The target is a redoxin domain protein (precursor) from Bacteroidales, and the binder is a small designed protein of helices.

Target sequence: MKEETDNRDTGFIVAVGDPAPDFQIHYQDGNTQSLKSLRGKVVLIQFAASWCKVCQDIMPLMEREFNLRYKSHPDFTLFAVCRGQTPEEVQQFAEKVKVTYPLTLDEDESIFRLYALAKAGVTRNVLIDKDGKIVYLTRLYNEQEFAQLNKTIDSLLQP

Starting binder sequence: GPVTKEEIAELEELIDEIWELAENSEEPREAYNFTEMVYMAKDKEEAEKLRKEIEEFLRKLKGR

Co-folded model of the target and the binder:
């Protein structure tokens, strides 16, 4: 079983089945909204940072396979939480990576620490269903996990 | 062949030394990157390349 031998899996402090910890999403334009206000939508959160090479390498895939794939679906939302970065750093990052989903602020890392240990690696995704329950977690990139992520989102978006 | 758990643990110990010696915000960021690259290494050749990079980084930290 991969979980018992998977060192990549260290560092999450949430689990599938848990209610997603609530927080204020801080958009680059200064607007905020709570994660709880997104109930009714399937939410995919990418934890990222501009200095994170693995994050940057997977962001074109996140754009294509998730953001653009579900772009017109009213019940899907994707955003990145940019761990430990100033607004200026995040703006420069957004200009570099050119993804079209929001890169949101977590300058003091308080949002990241709701989901993972402070020393844990940044590259993670959290999938949250319409009721606010965590239904899937990924660490780093794994082709089978990302394929499962798509299948799970497809299932959750069915009428 | 594939990277063993023991090889990963050895690299993690080297990365822990970066955390112990870090004096600025960039050095922890490099430790994070090395950790993620270690877990993404597909084979022993990539792991050995990473070991050399981590050791070089540590040498610079220890030499100041």
């Amino acid at each position: 079983m991969k979980e018992e031998t998977d060192n990549r899996d260290t560092g999450f402090i949430v689990a599938v089945g848990d209610p997603a910890p609530d927080f204020q999403i801080h958009y680059q334009d200064g607007n905020t909204q709570s994660l709880k206000s997104l109930r009714g939508k399937v939410v995919l959160i990418q934890f990222a940072a501009s200095w994170c090479k693995v994050c940057q390498d997977i962001m074109p895939l996140m754009e294509r396979e998730f953001n653009l794939r579900y772009k017109s679906h009213p019940d899907f939302t994707l955003f990145a939480v940019c761990r430990g970065q100033t607004p200026e750093e995040v703006q420069q990052f957004a200009e570099k990576v050119k993804v079209t989903y929001p890169l949101t602020l977590d300058e003091d890392e308080s949002i990241f620490r709701l989901y993972a240990l402070a020393k844990a690696g940044v590259t993670r995704n959290v999938l949250i269903d319409k009721d606010g329950k965590i239904v899937y977690l990924t660490r780093l990139y794994n082709e089978q996990e990302f394929a499962q992520l798509n299948k799970t989102i497809d299932s959750l978006l069915q009428p | 062949g594939p990277v063993t758990k023991e090889e990963i643990a050895e690299l993690e110990e080297l990365i822990d030394e970066i955390w112990e010696l870090a004096e600025n915000s960039e050095e922890p960021r490099e430790a994070y990157n090395f950790t993620e690259m270690v877990y993404m290494a597909k084979d022993k050749e990539e792991a050995e390349k990473l070991r050399k990079e981590i050791e070089e980084f540590l040498r610079k930290l220890k030499g100041r």

Every structure described here, and every gain, loss or neutral effect, is a computational estimate and not a laboratory measurement.

The first trial makes two edits to the starting sequence: W to Q at position 19, on the binder's first helix, and E to Q at position 36, on its second. The predicted effect is negative, so the starting sequence remains the parent sequence. In the parent, W19 has no lasting contact with the target. E36 is busy: it forms a salt bridge with the target's R139, hydrogen-bonds to T123 and to the backbone of V122 and T123, and lies against R139 and L140. With both edits in place, the model finds no placement of the binder it can trust, so the new contacts cannot be read. One likely factor is charge: glutamine is close to glutamate in size but cannot form a salt bridge with R139.

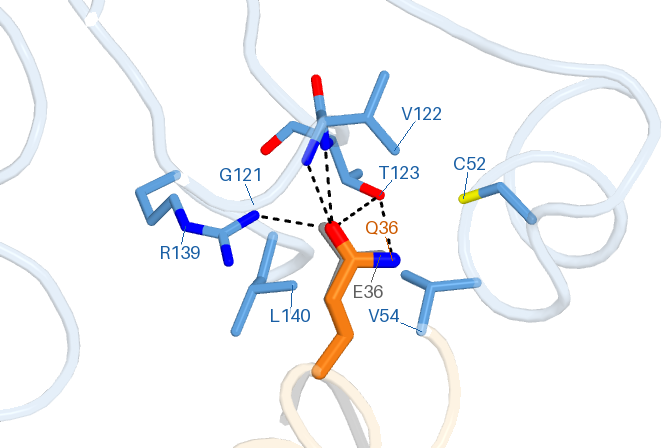
E to Q at position 36, with the old side chain in gray, the new one in orange and the target's residues, including V122, T123, R139 and L140, in blue. Here and below, any dashes link polar atoms that lie close in one sampled model; some don't hold up in repeat predictions, and the text doesn't count them.

The second trial edits two neighbors on helix 2: T to L at position 35 and E to D at position 36. This version is expected to be a stronger binder, and it becomes the parent sequence. T35 had no lasting contact, and L35 only grazes the target's K119. D36 keeps the salt bridge with R139, the hydrogen bond to T123 and the contact with L140. It gives up the hydrogen bonds to the backbone of V122 and T123, and now also touches V54. Aspartate is shorter than glutamate but carries the same charge, which probably explains why the link to R139 survives. The trial cannot say which edit brings the gain.

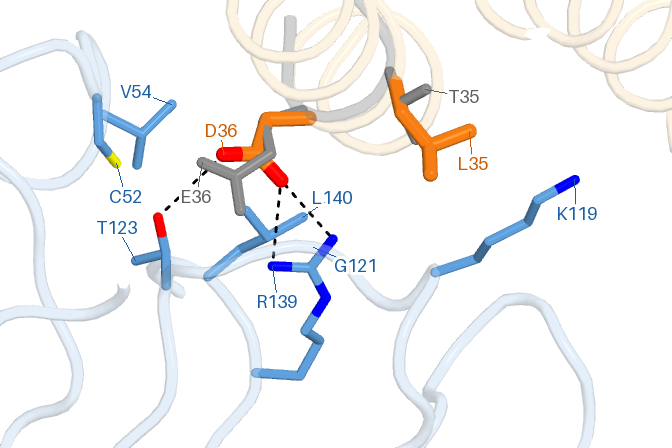
T to L at position 35 and E to D at position 36, near the target's V54, K119, T123, R139 and L140.

The third trial changes N to D at position 33, in the middle of helix 2, and A to V at position 41, in the loop that follows. A predicted loss results, and the parent sequence stands. N33 hydrogen-bonds to the backbone of the target's W51 and K53 and rests against both residues. D33 keeps only the hydrogen bond to the backbone of K53. Position 41 has no lasting contact either way. D36 picks up extra contacts with G121 and T123, yet the prediction still falls. The new negative charge may suit this stretch of backbone less well than a neutral amide does.

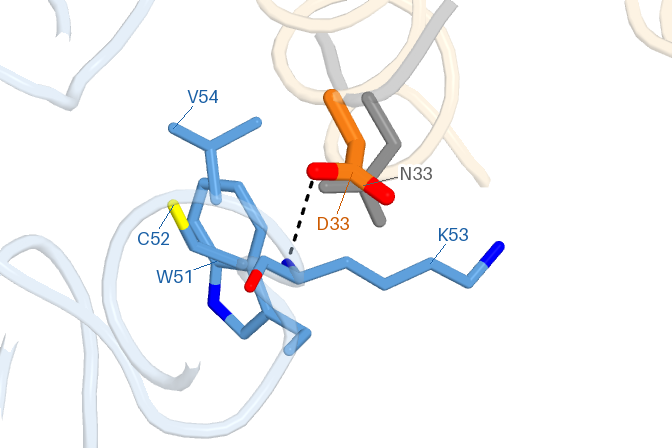
N to D at position 33, beside the target's W51, C52, K53 and V54.

In the fourth trial, two residues near the end of helix 2 both become glutamine: Y to Q at position 39 and M to Q at position 40. The predicted effect is positive, and this version is the new parent sequence. Y39 had been lying against the target's D9, whereas Q39 hydrogen-bonds to R139. M40 had touched V54 and L140, and Q40 keeps only L140. A polar side chain at position 39 plausibly suits the charged R139 nearby, but the two edits were made together and their shares cannot be separated.

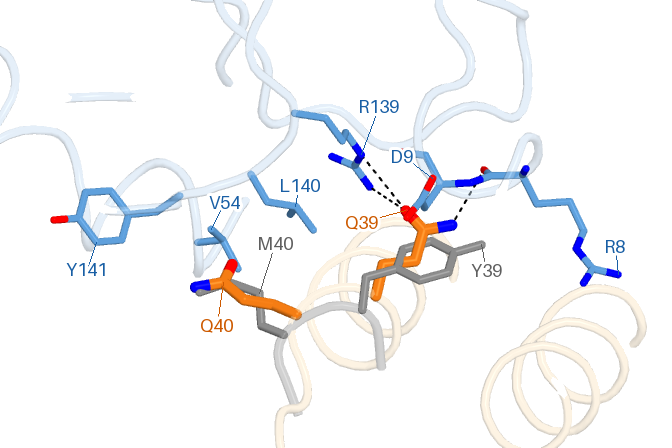
Y to Q at position 39 and M to Q at position 40, near the target's D9, V54, R139 and L140.

The fifth trial pairs R to H at position 29, early in helix 2, with D to T at position 43, in the loop beyond it. The edited sequence is expected to be a weaker binder, so the parent is unchanged. R29 spans several target residues: it lies against W51, hydrogen-bonds to the backbone of G84 and forms a salt bridge with E89. H29 stays with W51, even hydrogen-bonding to it, but loses G84 and E89. Position 43 makes no lasting contact before or after. Histidine is shorter than arginine and mostly uncharged at neutral pH, which may be why E89 goes unanswered.

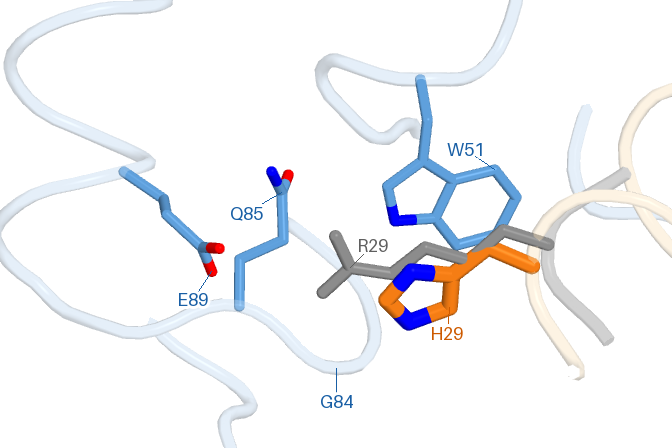
R to H at position 29, near the target's W51, G84, Q85 and E89.

The sixth trial swaps polarity at two helix 2 positions: N to I at position 33 and L to Q at position 35. There is a large predicted loss, and the parent sequence is kept. Before the edits, N33 holds the backbone of the target's W51 and K53, and L35 rests against A120. Afterward the model offers no dependable placement, so neither new side chain can be assigned contacts. Isoleucine has no polar group in its side chain to replace the hydrogen bonds of N33, a probable contributor, though the glutamine may share the blame.

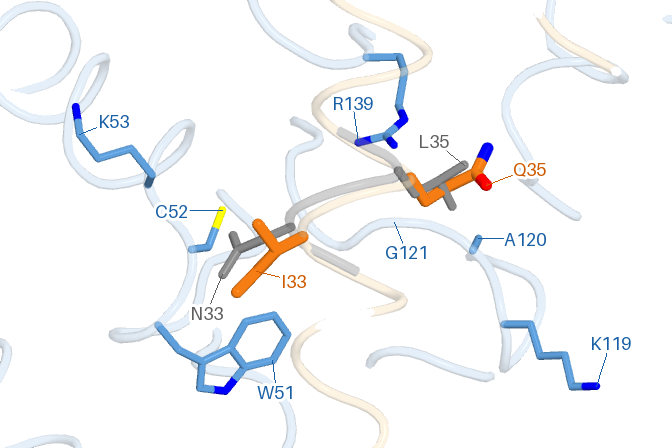
N to I at position 33 and L to Q at position 35, near the target's W51, K53 and A120.

The seventh trial changes R to E at position 29 and Y to F at position 32, one turn further along helix 2. A loss is predicted, and the parent sequence carries on. E29 still touches the target's W51 but has neither the hydrogen bond to G84 nor the salt bridge with E89. Y32 begins against W51, R83, K119 and A120, with hydrogen bonds to R83 and to the backbone of A118. F32 keeps all of the packing and loses both hydrogen bonds. The clearest suspect is charge, since E29 would repel E89 where arginine attracted it.

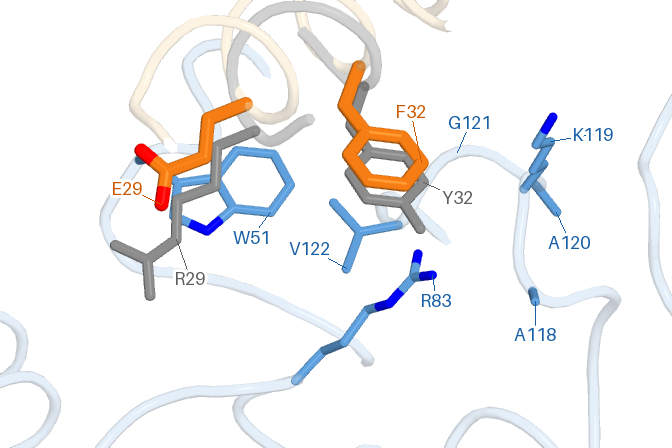
R to E at position 29 and Y to F at position 32, near the target's W51, R83, A118, K119 and A120.

The eighth trial introduces two tyrosines: W to Y at position 19 on helix 1 and D to Y at position 36 on helix 2. The predicted effect is strongly negative, and the parent does not change. In the current parent, W19 rests against the target's K119, while D36 holds R139 through a salt bridge and T123 through a hydrogen bond. The edited binder has no reliable predicted placement. Tyrosine at position 36 is bulky and, at neutral pH, uncharged, so it probably cannot stand in for a small acid facing R139.

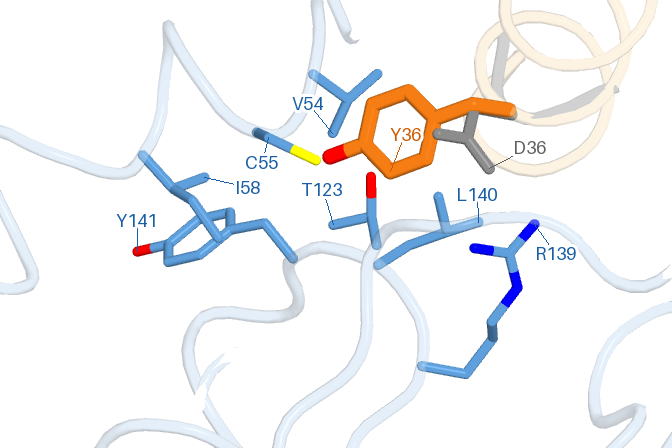
D to Y at position 36, with the variant laid onto the earlier design's pose, near the target's V54, T123, R139 and L140.

The ninth trial changes Y to N at position 32 and L to I at position 35. The predicted effect is neutral, and the parent sequence is retained. N32 loses the contacts with the target's R83 and K119 but still touches W51, reaches G121, and hydrogen-bonds to the backbone of A120 and V122. I35 no longer rests against A120 and only grazes K119, G121 and R139. The new hydrogen bonds may offset the lost packing, though a balance between two edits could hide opposite effects.

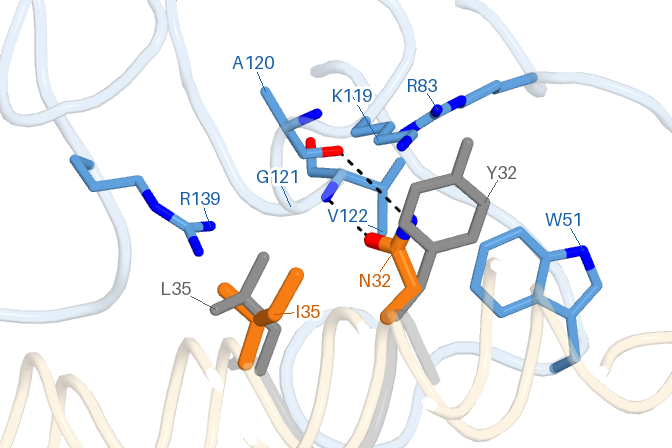
Y to N at position 32 and L to I at position 35, near the target's W51, R83, K119, A120, G121 and V122.

The tenth trial combines E to H at position 12, on helix 1, with Q to N at position 40, on helix 2. A large loss is predicted, leaving the parent sequence in place. The contacts do not explain it. Position 12 makes no lasting contact with either residue. N40 keeps the target's L140 and adds V54. The only recorded loss is elsewhere, where Y32 no longer touches A120, and that seems small beside so large a drop. The fair lesson is that a tidy contact list does not guarantee a good prediction.

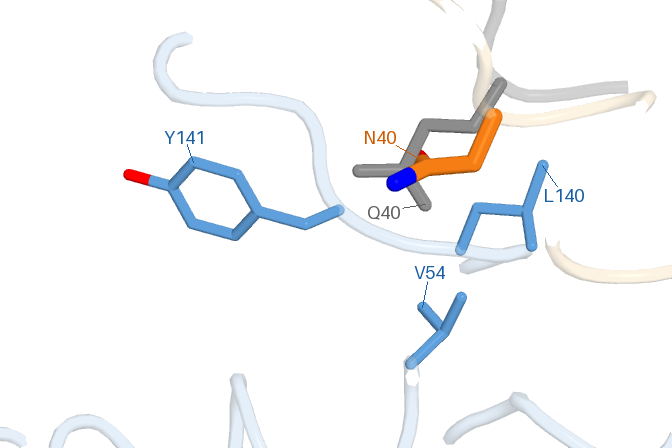
Q to N at position 40, near the target's V54, L140 and Y141.

The eleventh trial returns to two helix 2 positions, with R to Y at position 29 and Y to F at position 32. The result is expected to be a weaker binder, and the parent sequence holds. Y29 keeps only the target's W51, losing G84 and E89. F32 still lies against W51, R83 and K119 but loses A120 and both hydrogen bonds. D36 gains contacts with G121 and the backbone of V122 and T123, which evidently do not make up the difference. An aromatic ring can sit against W51, but it cannot supply the positive charge that E89 met in arginine.

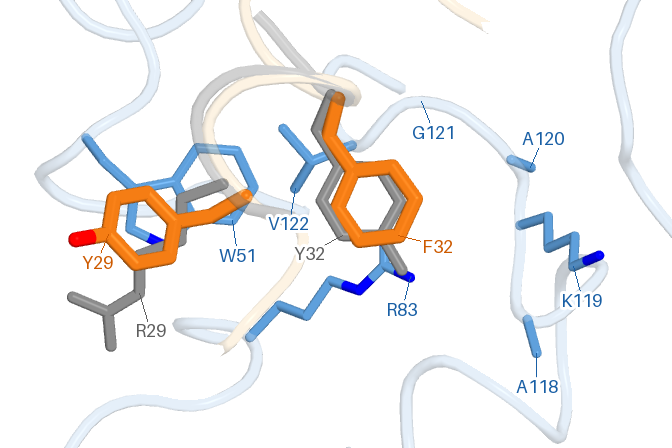
R to Y at position 29 and Y to F at position 32, near the target's W51, R83, A118, K119 and A120.

The twelfth trial repeats R to Y at position 29, now alongside N to K at position 24, in the loop before helix 2. Again there is a predicted loss, and the parent is not replaced. K24, like N24, has no lasting contact with the target. Y29 this time keeps both W51 and the hydrogen bond to the backbone of G84, so the salt bridge with E89 is the one contact missing at that position. D36 gains the same extra contacts as in the previous trial. The missing charge pair is a reasonable explanation, although Y32 also loses A120.

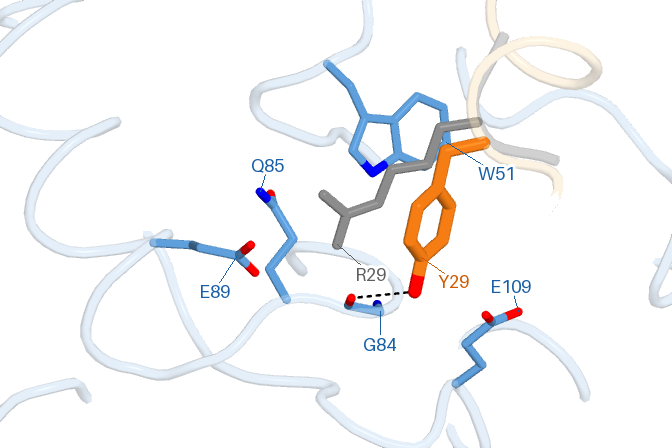
R to Y at position 29, near the target's W51, G84, Q85 and E89.

The thirteenth trial joins Y to F at position 32 with L to Q at position 35. The predicted effect is negative, and the parent sequence remains. F32 keeps its packing against the target's W51, R83, K119 and A120 but not the hydrogen bonds to R83 and A118. Q35 loses the contact with A120 and finds no lasting replacement. Elsewhere, R29 drops its hydrogen bond to G84, while the backbone of Q39 gains one to R8. A polar side chain at position 35 may be a poor match for the small, nonpolar A120.

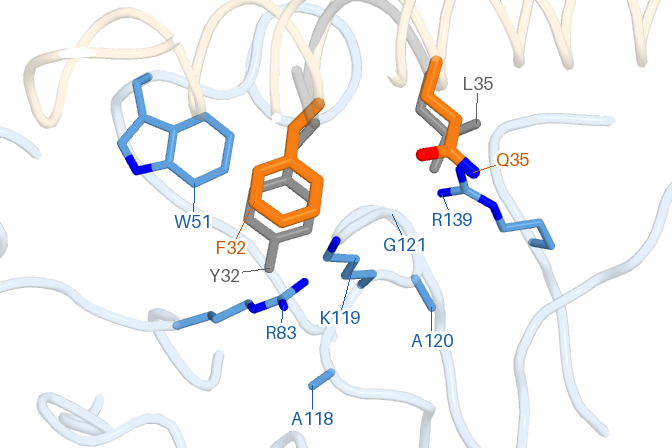
Y to F at position 32 and L to Q at position 35, near the target's W51, R83, A118, K119 and A120.

The fourteenth trial changes W to Y at position 19 and L to N at position 35. The prediction drops sharply, and the parent sequence stays. Y19 remains against the target's K119 and adds a hydrogen bond to its backbone. N35 trades A120 for a hydrogen bond to R139, while Q39 loses its own hydrogen bond to that same residue. Y32 also loses A120. New polar contacts do not rescue this version, perhaps because they come at the cost of nonpolar packing.

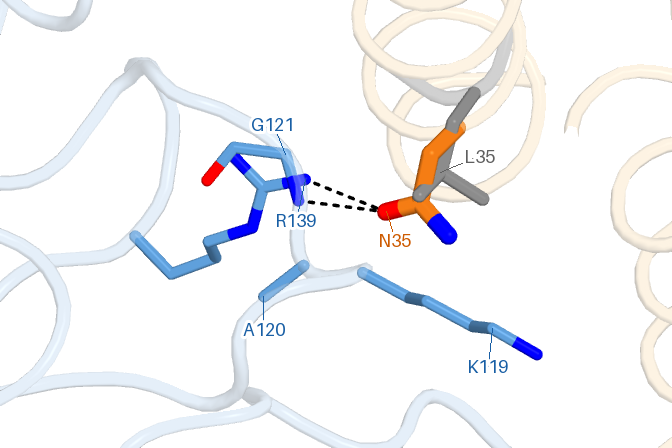
L to N at position 35, near the target's K119, A120, G121 and R139.

The fifteenth trial pairs W to Y at position 19 with Y to L at position 32. A gain is predicted, and this version becomes the parent sequence. Y19 rests against the target's K119, as W19 did. L32 keeps W51 and K119 but gives up R83, A120 and both hydrogen bonds. D36 now also touches G121 and hydrogen-bonds to the backbone of V122 and T123. Those additions cannot be the whole story, because they also appeared in versions predicted to be weaker. The contacts leave this gain largely unexplained, and the two edits are not separated.

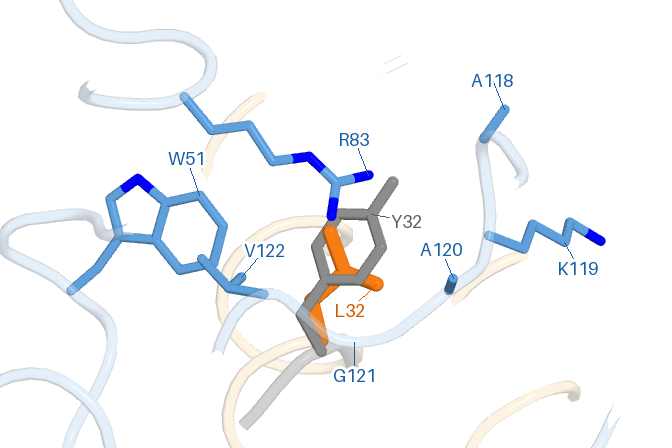
Y to L at position 32, near the target's W51, R83, A118, K119 and A120.

The sixteenth trial makes two edits toward aspartate: E to D at position 12 and N to D at position 33. A large loss is predicted, and the parent sequence is unchanged. Position 12 again has no lasting contact. D33 touches the target's W51 and keeps the hydrogen bond to the backbone of K53, but loses the one to the backbone of W51. As before, a negative charge seems a poorer fit here than asparagine's neutral amide.

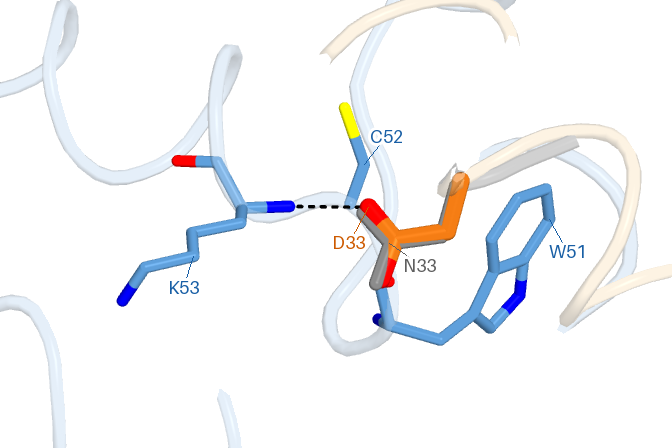
N to D at position 33, near the target's W51, C52 and K53.

The trials end here, and the best design overall is the version from the fifteenth, with Y19, L32, L35, D36, Q39 and Q40. It is predicted to be a far stronger binder than the starting sequence.

Final binder sequence: GPVTKEEIAELEELIDEIYELAENSEEPREALNFLDMVQQAKDKEEAEKLRKEIEEFLRKLKGR

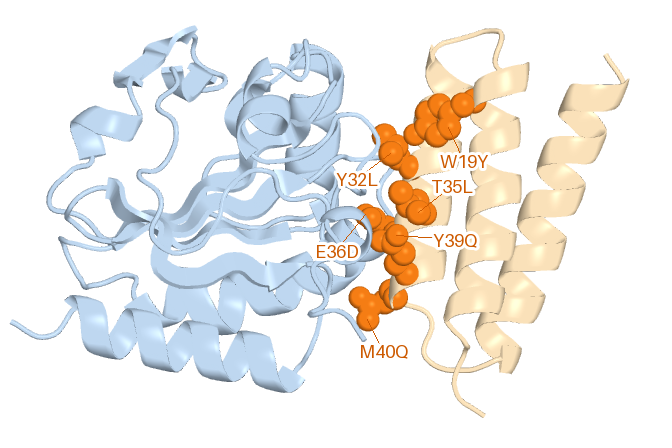
The whole final complex, with the target in pale blue, the binder in pale orange and the side chains that differ from the start as orange spheres.

What does this target want from a binder? The predictions favor a second helix that carries most of the interface. At position 29 they favor arginine, long and positive, to lie against the target's W51 and pair with E89. Histidine, glutamate and tyrosine there all came with predicted losses. At position 33 they favor asparagine, whose side chain holds the backbone of W51 and K53; aspartate and isoleucine both came with losses.

Position 36 calls for an acid to meet R139 and T123. Aspartate arrived with a gain, while glutamine and tyrosine came with losses. At position 35 a nonpolar side chain looks safest: leucine belongs to the best design and isoleucine to a neutral pair, whereas glutamine and asparagine appeared only in weaker versions. Glutamines at positions 39 and 40 arrived together in a gain, with Q39 reaching R139. Asparagine at 40 came with a large loss that its contacts do not explain.

Positions 19 and 32 are less settled. Tyrosine at 19 appears in two large losses and one gain, so its partners seem to matter. At 32, leucine came with a gain, asparagine with no change and phenylalanine only with losses, always beside another edit. The advice, then, is to protect the charge pairs with E89 and R139 and the grip on the backbone near W51, to avoid negative charge at 29 and 33, and to test paired edits singly before crediting either one.